User: How can a nanobody hold a surface that mixes charged and polar side chains with greasy ones, across helices and loops? The target is the DNA-binding-domain-containing protein annotated as methylated-DNA-[protein]-cysteine S-methyltransferase, from a Gemmatimonadaceae bacterium.

Target sequence: MPDHTVDSILDTLATQRQRATYAAVAGVVNTAPRTLMQGRPRDPHHSWIVSKRTGQPTGYPDDQVAAELTERPEILGSREELLTWLSQVQ

Starting nanobody: QVKLQESGGGLVQPGGSLRLSCASSVPVSSSWFNGWYRQAPGKQRELVAGIFITGRTNYADSVKGRFTISRDDAKNTVFLQMNSLTTEDTAVYYCNARKFVGNRQKDYWGQGTQVTVSS

The predicted pose of the binder on its target:
Amino acid sequence: MPDHTVDSILDTLATQRQRATYAAVAGVVNTAPRTLMQGRPRDPHHSWIVSKRTGQPTGYPDDQVAAELTERPEILGSREELLTWLSQVQ
Amino acid sequence: QVKLQESGGGLVQPGGSLRLSCASSVPVSSSWFNGWYRQAPGKQRELVAGIFITGRTNYADSVKGRFTISRDDAKNTVFLQMNSLTTEDTAVYYCNARKFVGNRQKDYWGQGTQVTVSS
């Protein structure tokens, strides 16, 4: 089993104010990008997983996107990048 | 503790080229991300180019095809090759390294180097 879940990844992304793409997170947790966030609320805590094309979470009201979302303009875009990034967090 | 020193800025004519260097006091491979940002007068600092520890690069749309970021681990240096410069590229350019200190990401910045594109 992978050591990471969607919830653990979200906690880390939110704490670090760091975006990652749906594809990157889906690659780490071995699921499809389209269903990754199914059933999860669209609130600021969950807004850190974003579309590669827009840099924004899909289908969120403007007031439910983290205020600091774009503070770091770079986005973790692949499974390898996200895994490497996660491995550096204590 | 991480010290970054930019060099290579200056005055250049439109259509010209410059190569910026960012020397790091620690191995550049210890940063999961290294970036070049720029800030023009009256504007916010923007990411121009970045390179992840994996080697993947990322560019602002306005510089794609003209600028190339690279990393030389042996020299502890990150470079920005800037070609086909226009007056719109005039700004102070800052290098950035991002690494974890404990469980928190920390950004380290150089002092900036001025790039002026003028005929």
């Amino acid at each position: 089993m992978p050591d990471h879940t969607v919830d653990s990844i979200l906690d880390t992304l939110a704490t670090q104010r760091q975006r990652a793409t749906y594809a990157a997170v889906a690659g780490v947790v071995n699921t499809a990008p389209r269903t990754l966030m199914q059933g999860r609320p669209r609130d600021p805590h969950h807004s850190w997983i974003v579309s590669k094309r827009t840099g924004q979470p899909t289908g969120y009201p403007d007031d439910q996107v983290a205020a600091e979302l774009t503070e770091r303009p770079e986005i973790l875009g692949s499974r390898e990048e996200l895994l490497t990034w996660l491995s550096q967090v204590q | 503790q991480v010290k970054l020193q930019e060099s290579g800025g200056g005055l250049v004519q439109p259509g010209g080229s410059l190569r910026l260097s960012c020397a790091s006091s620690v191995p550049v491979s210890s940063s999961w991300f290294n970036g070049w940002y720029r800030q023009a007068p009256g504007k916010q600092r923007e990411l121009v180019a970045g390179i992840f520890i994996t080697g993947r690069t990322n560019y602002a749309d306005s510089v794609k095809g003209r600028f190339t970021i690279s990393r030389d681990d042996a020299k502890n240096t990150v470079f920005l090759q800037m070609n086909s410069l226009t007056t719109e590229d005039t700004a102070v350019y800052y290098c950035n390294a991002r690494k974890f200190v404990g469980n928190r990401q920390k950004d380290y910045w150089g002092q900036g180097t001025q790039v002026t594109v003028s005929s």

Advisor: It must cover the greasy parts while giving buried polar groups partners to replace water. Every structure and outcome here is computed, not measured. Numbering is sequential along each chain, not by an antibody scheme, and all mutations are in the binder.

User: Would histidine in place of Trp32 in CDR1, with isoleucine in place of Gly102 in CDR3, strengthen the grip?

Advisor: No, the predicted grip weakens. Trp32 lies against the target's Gln18, Glu74, Leu76 and Trp85, while Gly102 only grazes the target. The candidate has no reliable pose. Losing the broad indole ring is a plausible cause, but the mutations are not separated.

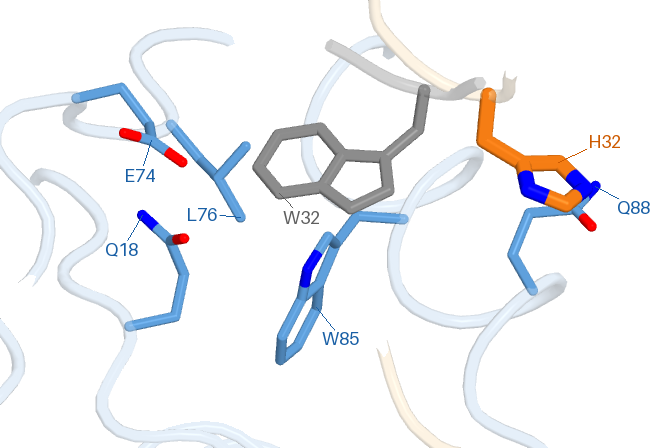
Histidine in place of Trp32 near target Gln18, Glu74, Leu76 and Trp85, with the old side chain gray, the new orange and the target blue. In every panel, a dashed line is a polar contact in that particular model; the text follows the consensus of the predictions, so the two can differ.

User: With asparagine in place of Trp32 and glutamine in place of Arg104, which way would binding move?

Advisor: Downward, by prediction, with no dependable placement. Arg104, in CDR3, only brushes the target's Gln16. Suspicion falls more on the small, polar asparagine, which could hardly cover what tryptophan does.

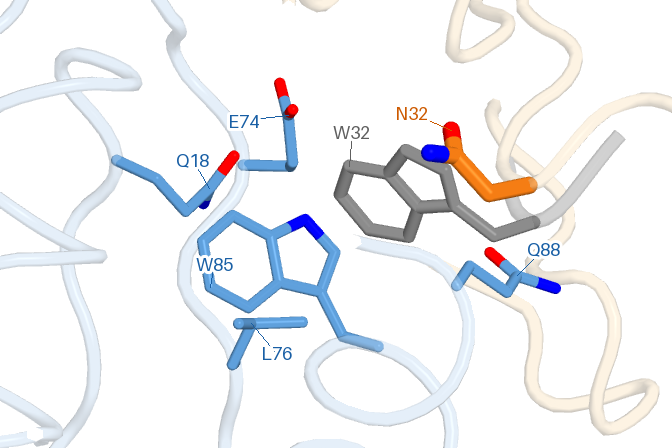
Asparagine in place of Trp32, with target Gln18, Glu74, Leu76 and Trp85.

User: Serine in place of Phe100: keep or toss?

Advisor: Toss; predicted binding worsens. This CDR3 ring rests on the target's helical Gln16, Trp85, Gln88 and Val89. Serine presumably leaves that patch uncovered, and no clear pose emerges.

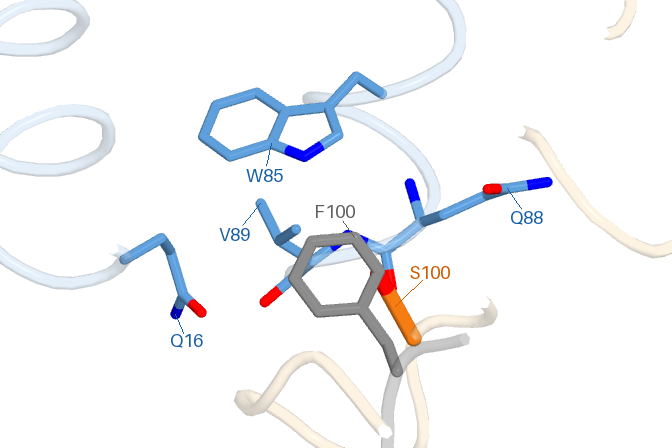
Serine in place of Phe100, with target Gln16, Trp85, Gln88 and Val89.

User: Would lysine in place of Gly102 tighten the hold?

Advisor: No, predicted binding stays roughly where it was. Glycine skims the target's Gln88 and Gln90, and lysine finds no lasting partner, probably remaining in water. The starting design is still the running best.

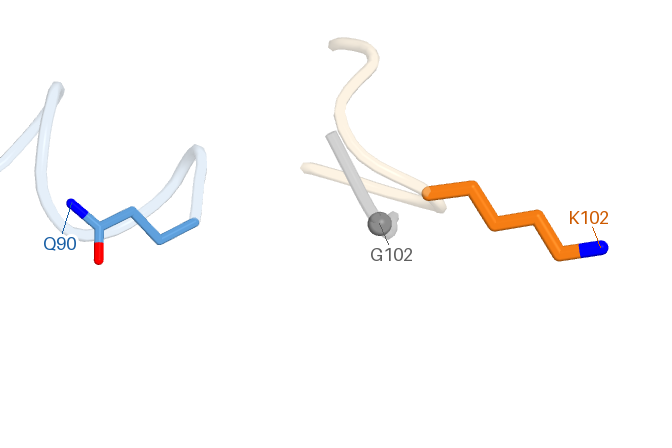
Lysine in place of Gly102, with target Gln90.

User: If the running best acquires glycine in place of Gln105, where does binding go?

Advisor: Down, most likely. Gln105, in CDR3, hydrogen-bonds to the target's Gln16, Gln18 and Trp85 and leans on its Arg72. Glycine removes the amide side chain and may loosen the loop, and the modelled pose becomes uncertain.

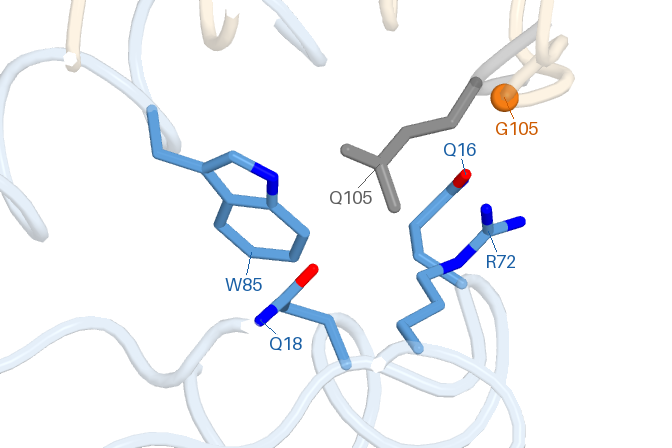
Glycine in place of Gln105, with target Gln16, Gln18, Arg72 and Trp85.

User: And tyrosine in place of Gln105, keep or toss?

Advisor: Toss; computed binding worsens, again without a trustworthy pose. Since smaller and larger replacements both lose ground, the site seems to suit glutamine's reach and its ability to donate and accept hydrogen bonds.

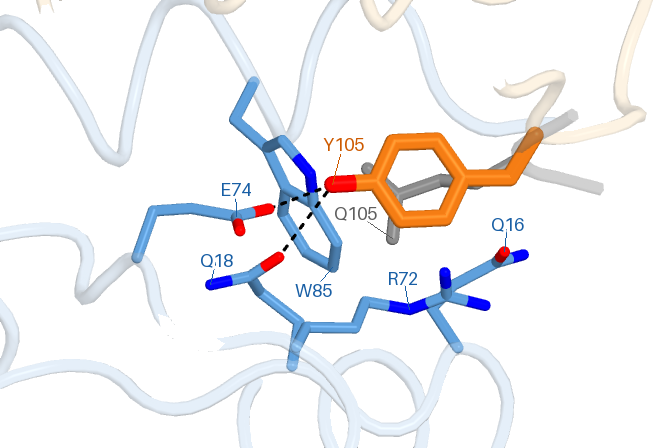
Tyrosine in place of Gln105, with target Gln16, Gln18, Arg72 and Trp85.

User: Would glycine in place of Lys99 strengthen binding?

Advisor: Yes, in the prediction, and this becomes the running best. Neither residue at this CDR3 position keeps in touch with the target. Elsewhere, the binder's Phe52 gains contact with target Ile75, while its Arg56 stops packing against target Glu81. Glycine may let the loop settle differently, but the contacts do not explain the gain.

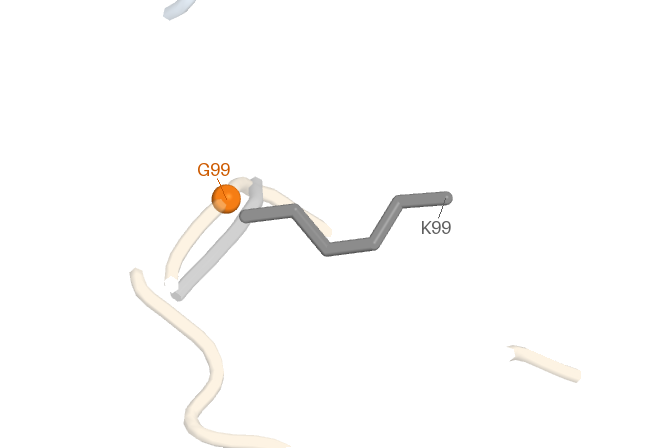
Glycine in place of Lys99, with no target residue close enough to draw.

User: Which direction would arginine in place of Phe33 take binding?

Advisor: Sharply downward, the prediction says. Phe33, in CDR1, sits against the target's Glu74. Arginine could in principle pair with that acid, yet no convincing pose forms. The ring's shape probably matters more here than an opposite charge.

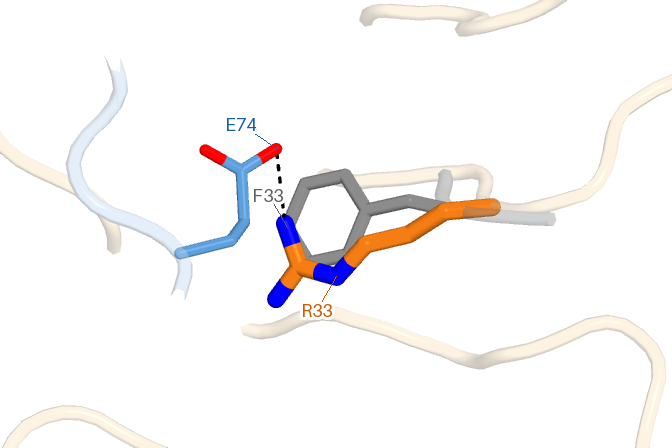
Arginine in place of Phe33, with target Glu74.

User: Serine in place of Asp107: keep or toss?

Advisor: Either; predicted binding is about unchanged, so the running best stands. Asp107, in CDR3, forms a salt bridge with the target's Arg72, which serine scarcely reaches. The pair may gain little over what water offers each charge.

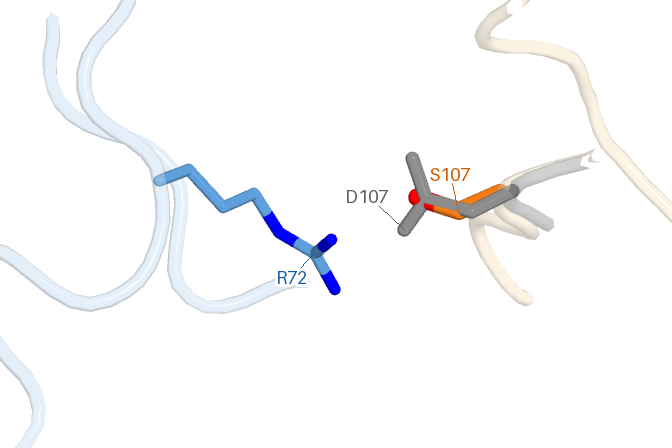
Serine in place of Asp107, with target Arg72.

User: Would lysine in place of Arg98 improve the grip?

Advisor: Yes, by a large predicted margin, and it joins Gly99 in the running best. Arg98, in CDR3, makes a salt bridge with the target's Glu74 but lies near its like-charged Arg72. Lysine stays near Arg72 and simply packs against Glu74. Meanwhile, binder Trp32 reaches target Gln88, and binder Phe52 reaches target Leu76. The slimmer side chain may let those rings seat better.

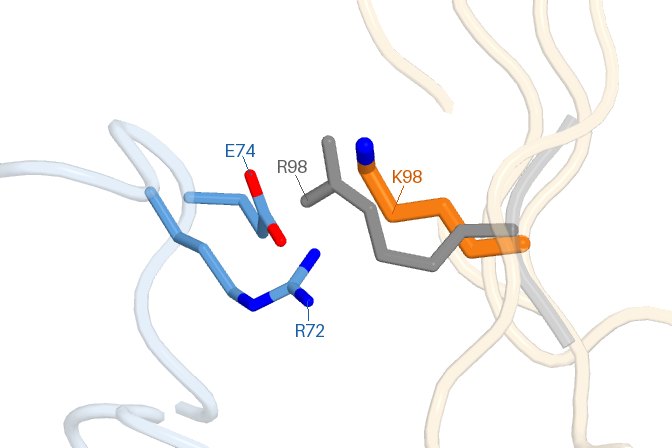
Lysine in place of Arg98, with target Arg72 and Glu74.

User: Suppose the running best takes tyrosine in place of Phe100. Which way does binding move?

Advisor: Far downward, as modelled. Phenylalanine's contacts around the target's Trp85 and Val89 vanish, tyrosine makes no stable ones, and the binder's Trp32 and Phe52 lose their recent gains. The patch may have neither room nor a partner for the added hydroxyl.

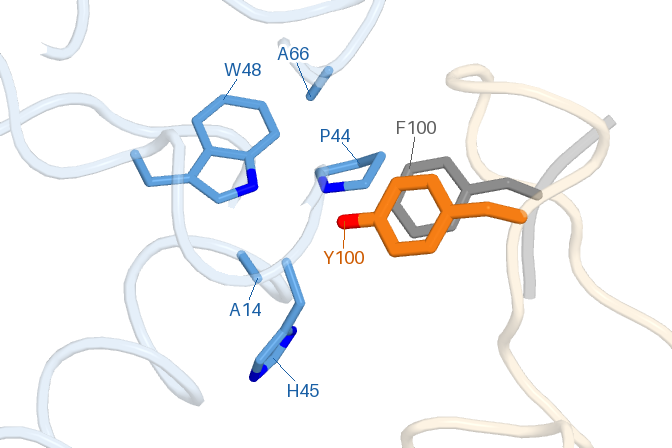
Tyrosine in place of Phe100, with the old binder laid onto the new pose near target Ala14, Pro44, His45, Trp48 and Ala66.

User: Glycine in place of both Trp32 and Gln105: keep or toss?

Advisor: Toss; predicted binding is far worse. The indole and the amide both meet the target's Gln18 and Trp85, and without them no credible pose remains. Glycine at 105 already hurts alone, so the share due to position 32 is unknown.

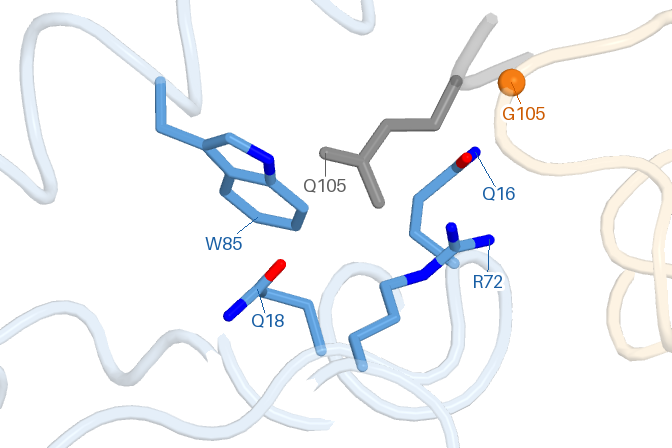
Glycine in place of Gln105, with target Gln16, Gln18, Arg72 and Trp85.

User: Would arginine in place of Trp32 strengthen the hold?

Advisor: No, the predicted hold weakens greatly, and the placement is unreliable. This candidate isolates position 32. Arginine is long, but a flexible, charged chain seems a poor substitute for a rigid ring against the target's Leu76 and Trp85, even with its Glu74 nearby.

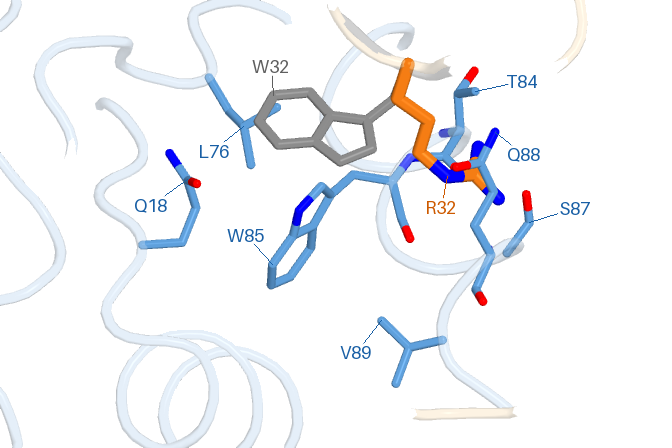
Arginine in place of Trp32, laid onto the earlier design's pose, with target Gln18, Leu76, Trp85 and Gln88.

User: Where would serine in place of Arg104 send binding?

Advisor: Probably nowhere; the prediction stays flat, and the mutation is not carried forward. Arginine grazes the target's Thr15 and Gln16, and serine still grazes Gln16. This tolerance fits the suspicion that Asn32 causes the earlier paired loss.

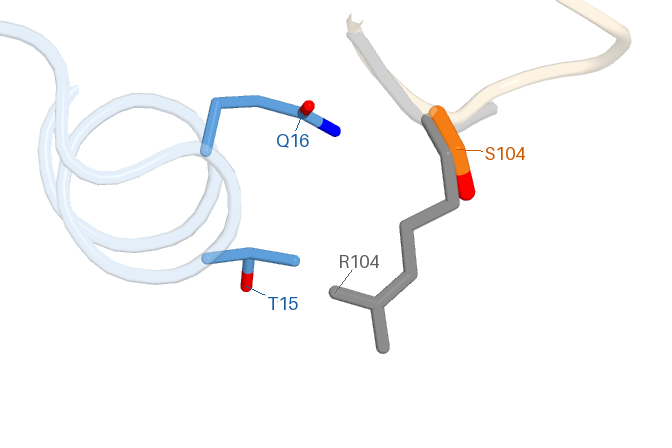
Serine in place of Arg104, with target Thr15 and Gln16.

User: Leucine in place of Phe52: keep or toss?

Advisor: Toss; computed binding falls steeply. This CDR2 ring lies on the target's Ile75, Leu76 and Glu81, whereas leucine meets Glu81 and Thr84. The binder shifts: its Trp32 and Phe33 leave target Glu74, and its framework Leu47 leaves target Pro73. New contacts with target Glu80 and Arg72 do not compensate. Greasiness alone seems insufficient.

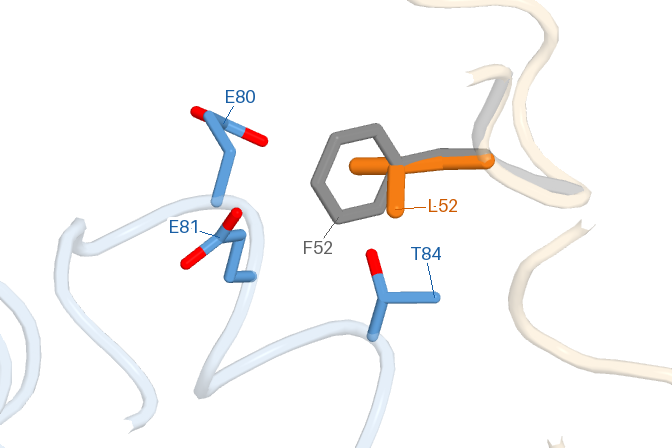
Leucine in place of Phe52, with the old binder laid onto the new pose near target Glu80, Glu81 and Thr84.

User: Would asparagine in place of Phe100 strengthen binding?

Advisor: No, it is predicted to weaken it greatly. Asparagine keeps contact with the target's Gln88 but gives up Gln16, Trp85 and Val89. Like serine and tyrosine, it brings a polar group where a plain hydrocarbon ring appears to fit.

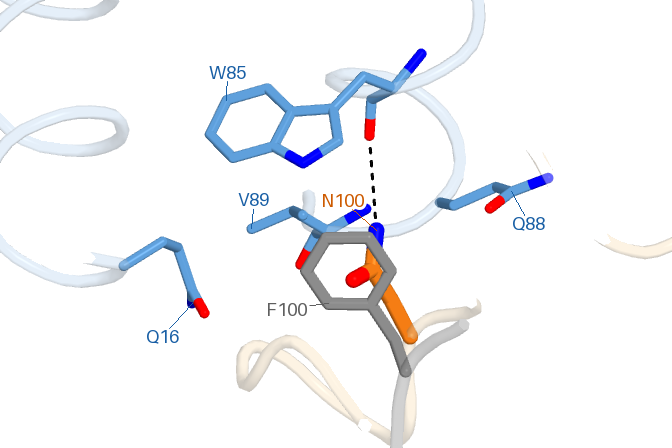
Asparagine in place of Phe100, with target Gln16, Trp85, Gln88 and Val89.

User: With valine in place of Ile53 and arginine in place of Gly102, which way would binding move?

Advisor: Upward, by prediction, and both enter the running best. Valine, in CDR2, rests on the target's Thr84 as isoleucine does. Arginine trades glycine's glancing contacts for no persistent partner. The contacts do not account for the improvement, and neither mutation can be credited alone.

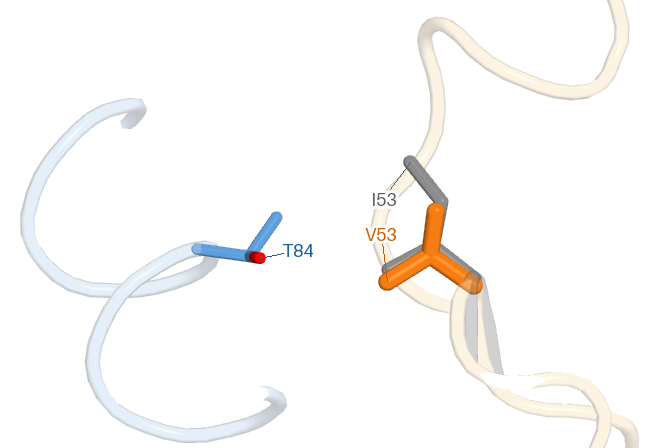
Valine in place of Ile53, with target Thr84.

User: Tyrosine in place of both Phe52 and Phe100: keep or toss?

Advisor: Toss; predicted binding is much worse. Tyr52 gains a hydrogen bond to the backbone of target Ile75 and touches Glu74, but leaves Leu76. Tyr100 keeps target Gln88 and Val89 while losing Gln16 and Trp85, and the binder's Gln105 loses some of its hold on those same residues. Tyr100 is damaging alone, so Tyr52 cannot be judged separately.

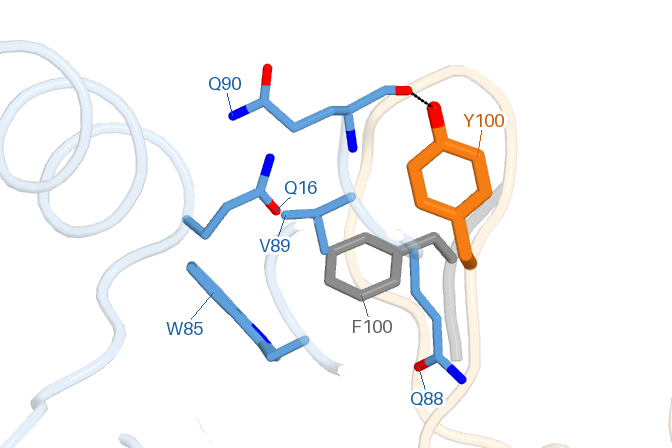
Tyrosine in place of Phe100, with target Gln16, Trp85, Gln88 and Val89.

User: Which design comes out best overall?

Advisor: The one with Val53, Lys98, Gly99 and Arg102. Its predicted binding is far better than the start's, and its modelled interface is confident.

Final sequence: QVKLQESGGGLVQPGGSLRLSCASSVPVSSSWFNGWYRQAPGKQRELVAGIFVTGRTNYADSVKGRFTISRDDAKNTVFLQMNSLTTEDTAVYYCNAKGFVRNRQKDYWGQGTQVTVSS

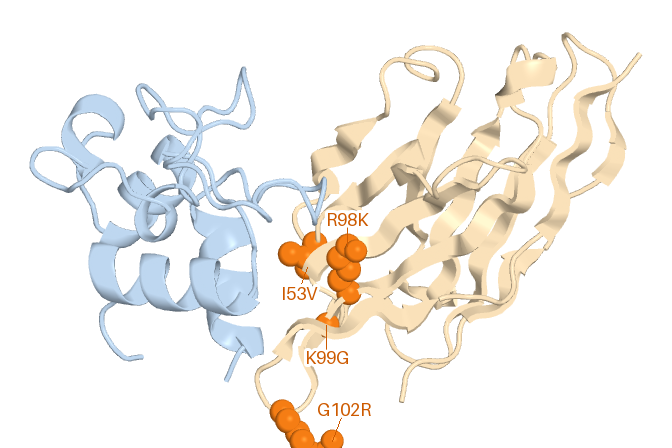
The final complex, with the target pale blue, the binder pale orange and the side chains that differ from the start as orange spheres.

User: What does this target want from a binder?

Advisor: The predictions favor aromatic rings around a well-placed amide. On the binder, that means tryptophan at 32 against target Leu76 and Trp85, and phenylalanine at 33 against Glu74, at 52 against Ile75 and Leu76, and at 100 against Trp85 and Val89. Glutamine at 105 supplies hydrogen bonds to the target's Gln16, Gln18 and Trp85.

They also favor lysine over arginine at binder position 98 and glycine over lysine at 99. Valine at 53 and arginine at 102 are supported only as a pair. The binder's Thr54 and Arg56 engage target Glu81, though their importance is untested, while positions 104 and 107 tolerate serine.

The predictions argue against shrinking or charging the rings, adding a polar group at 100, or replacing Gln105 with glycine or tyrosine. On this surface, they appear to reward close fit more than salt bridges.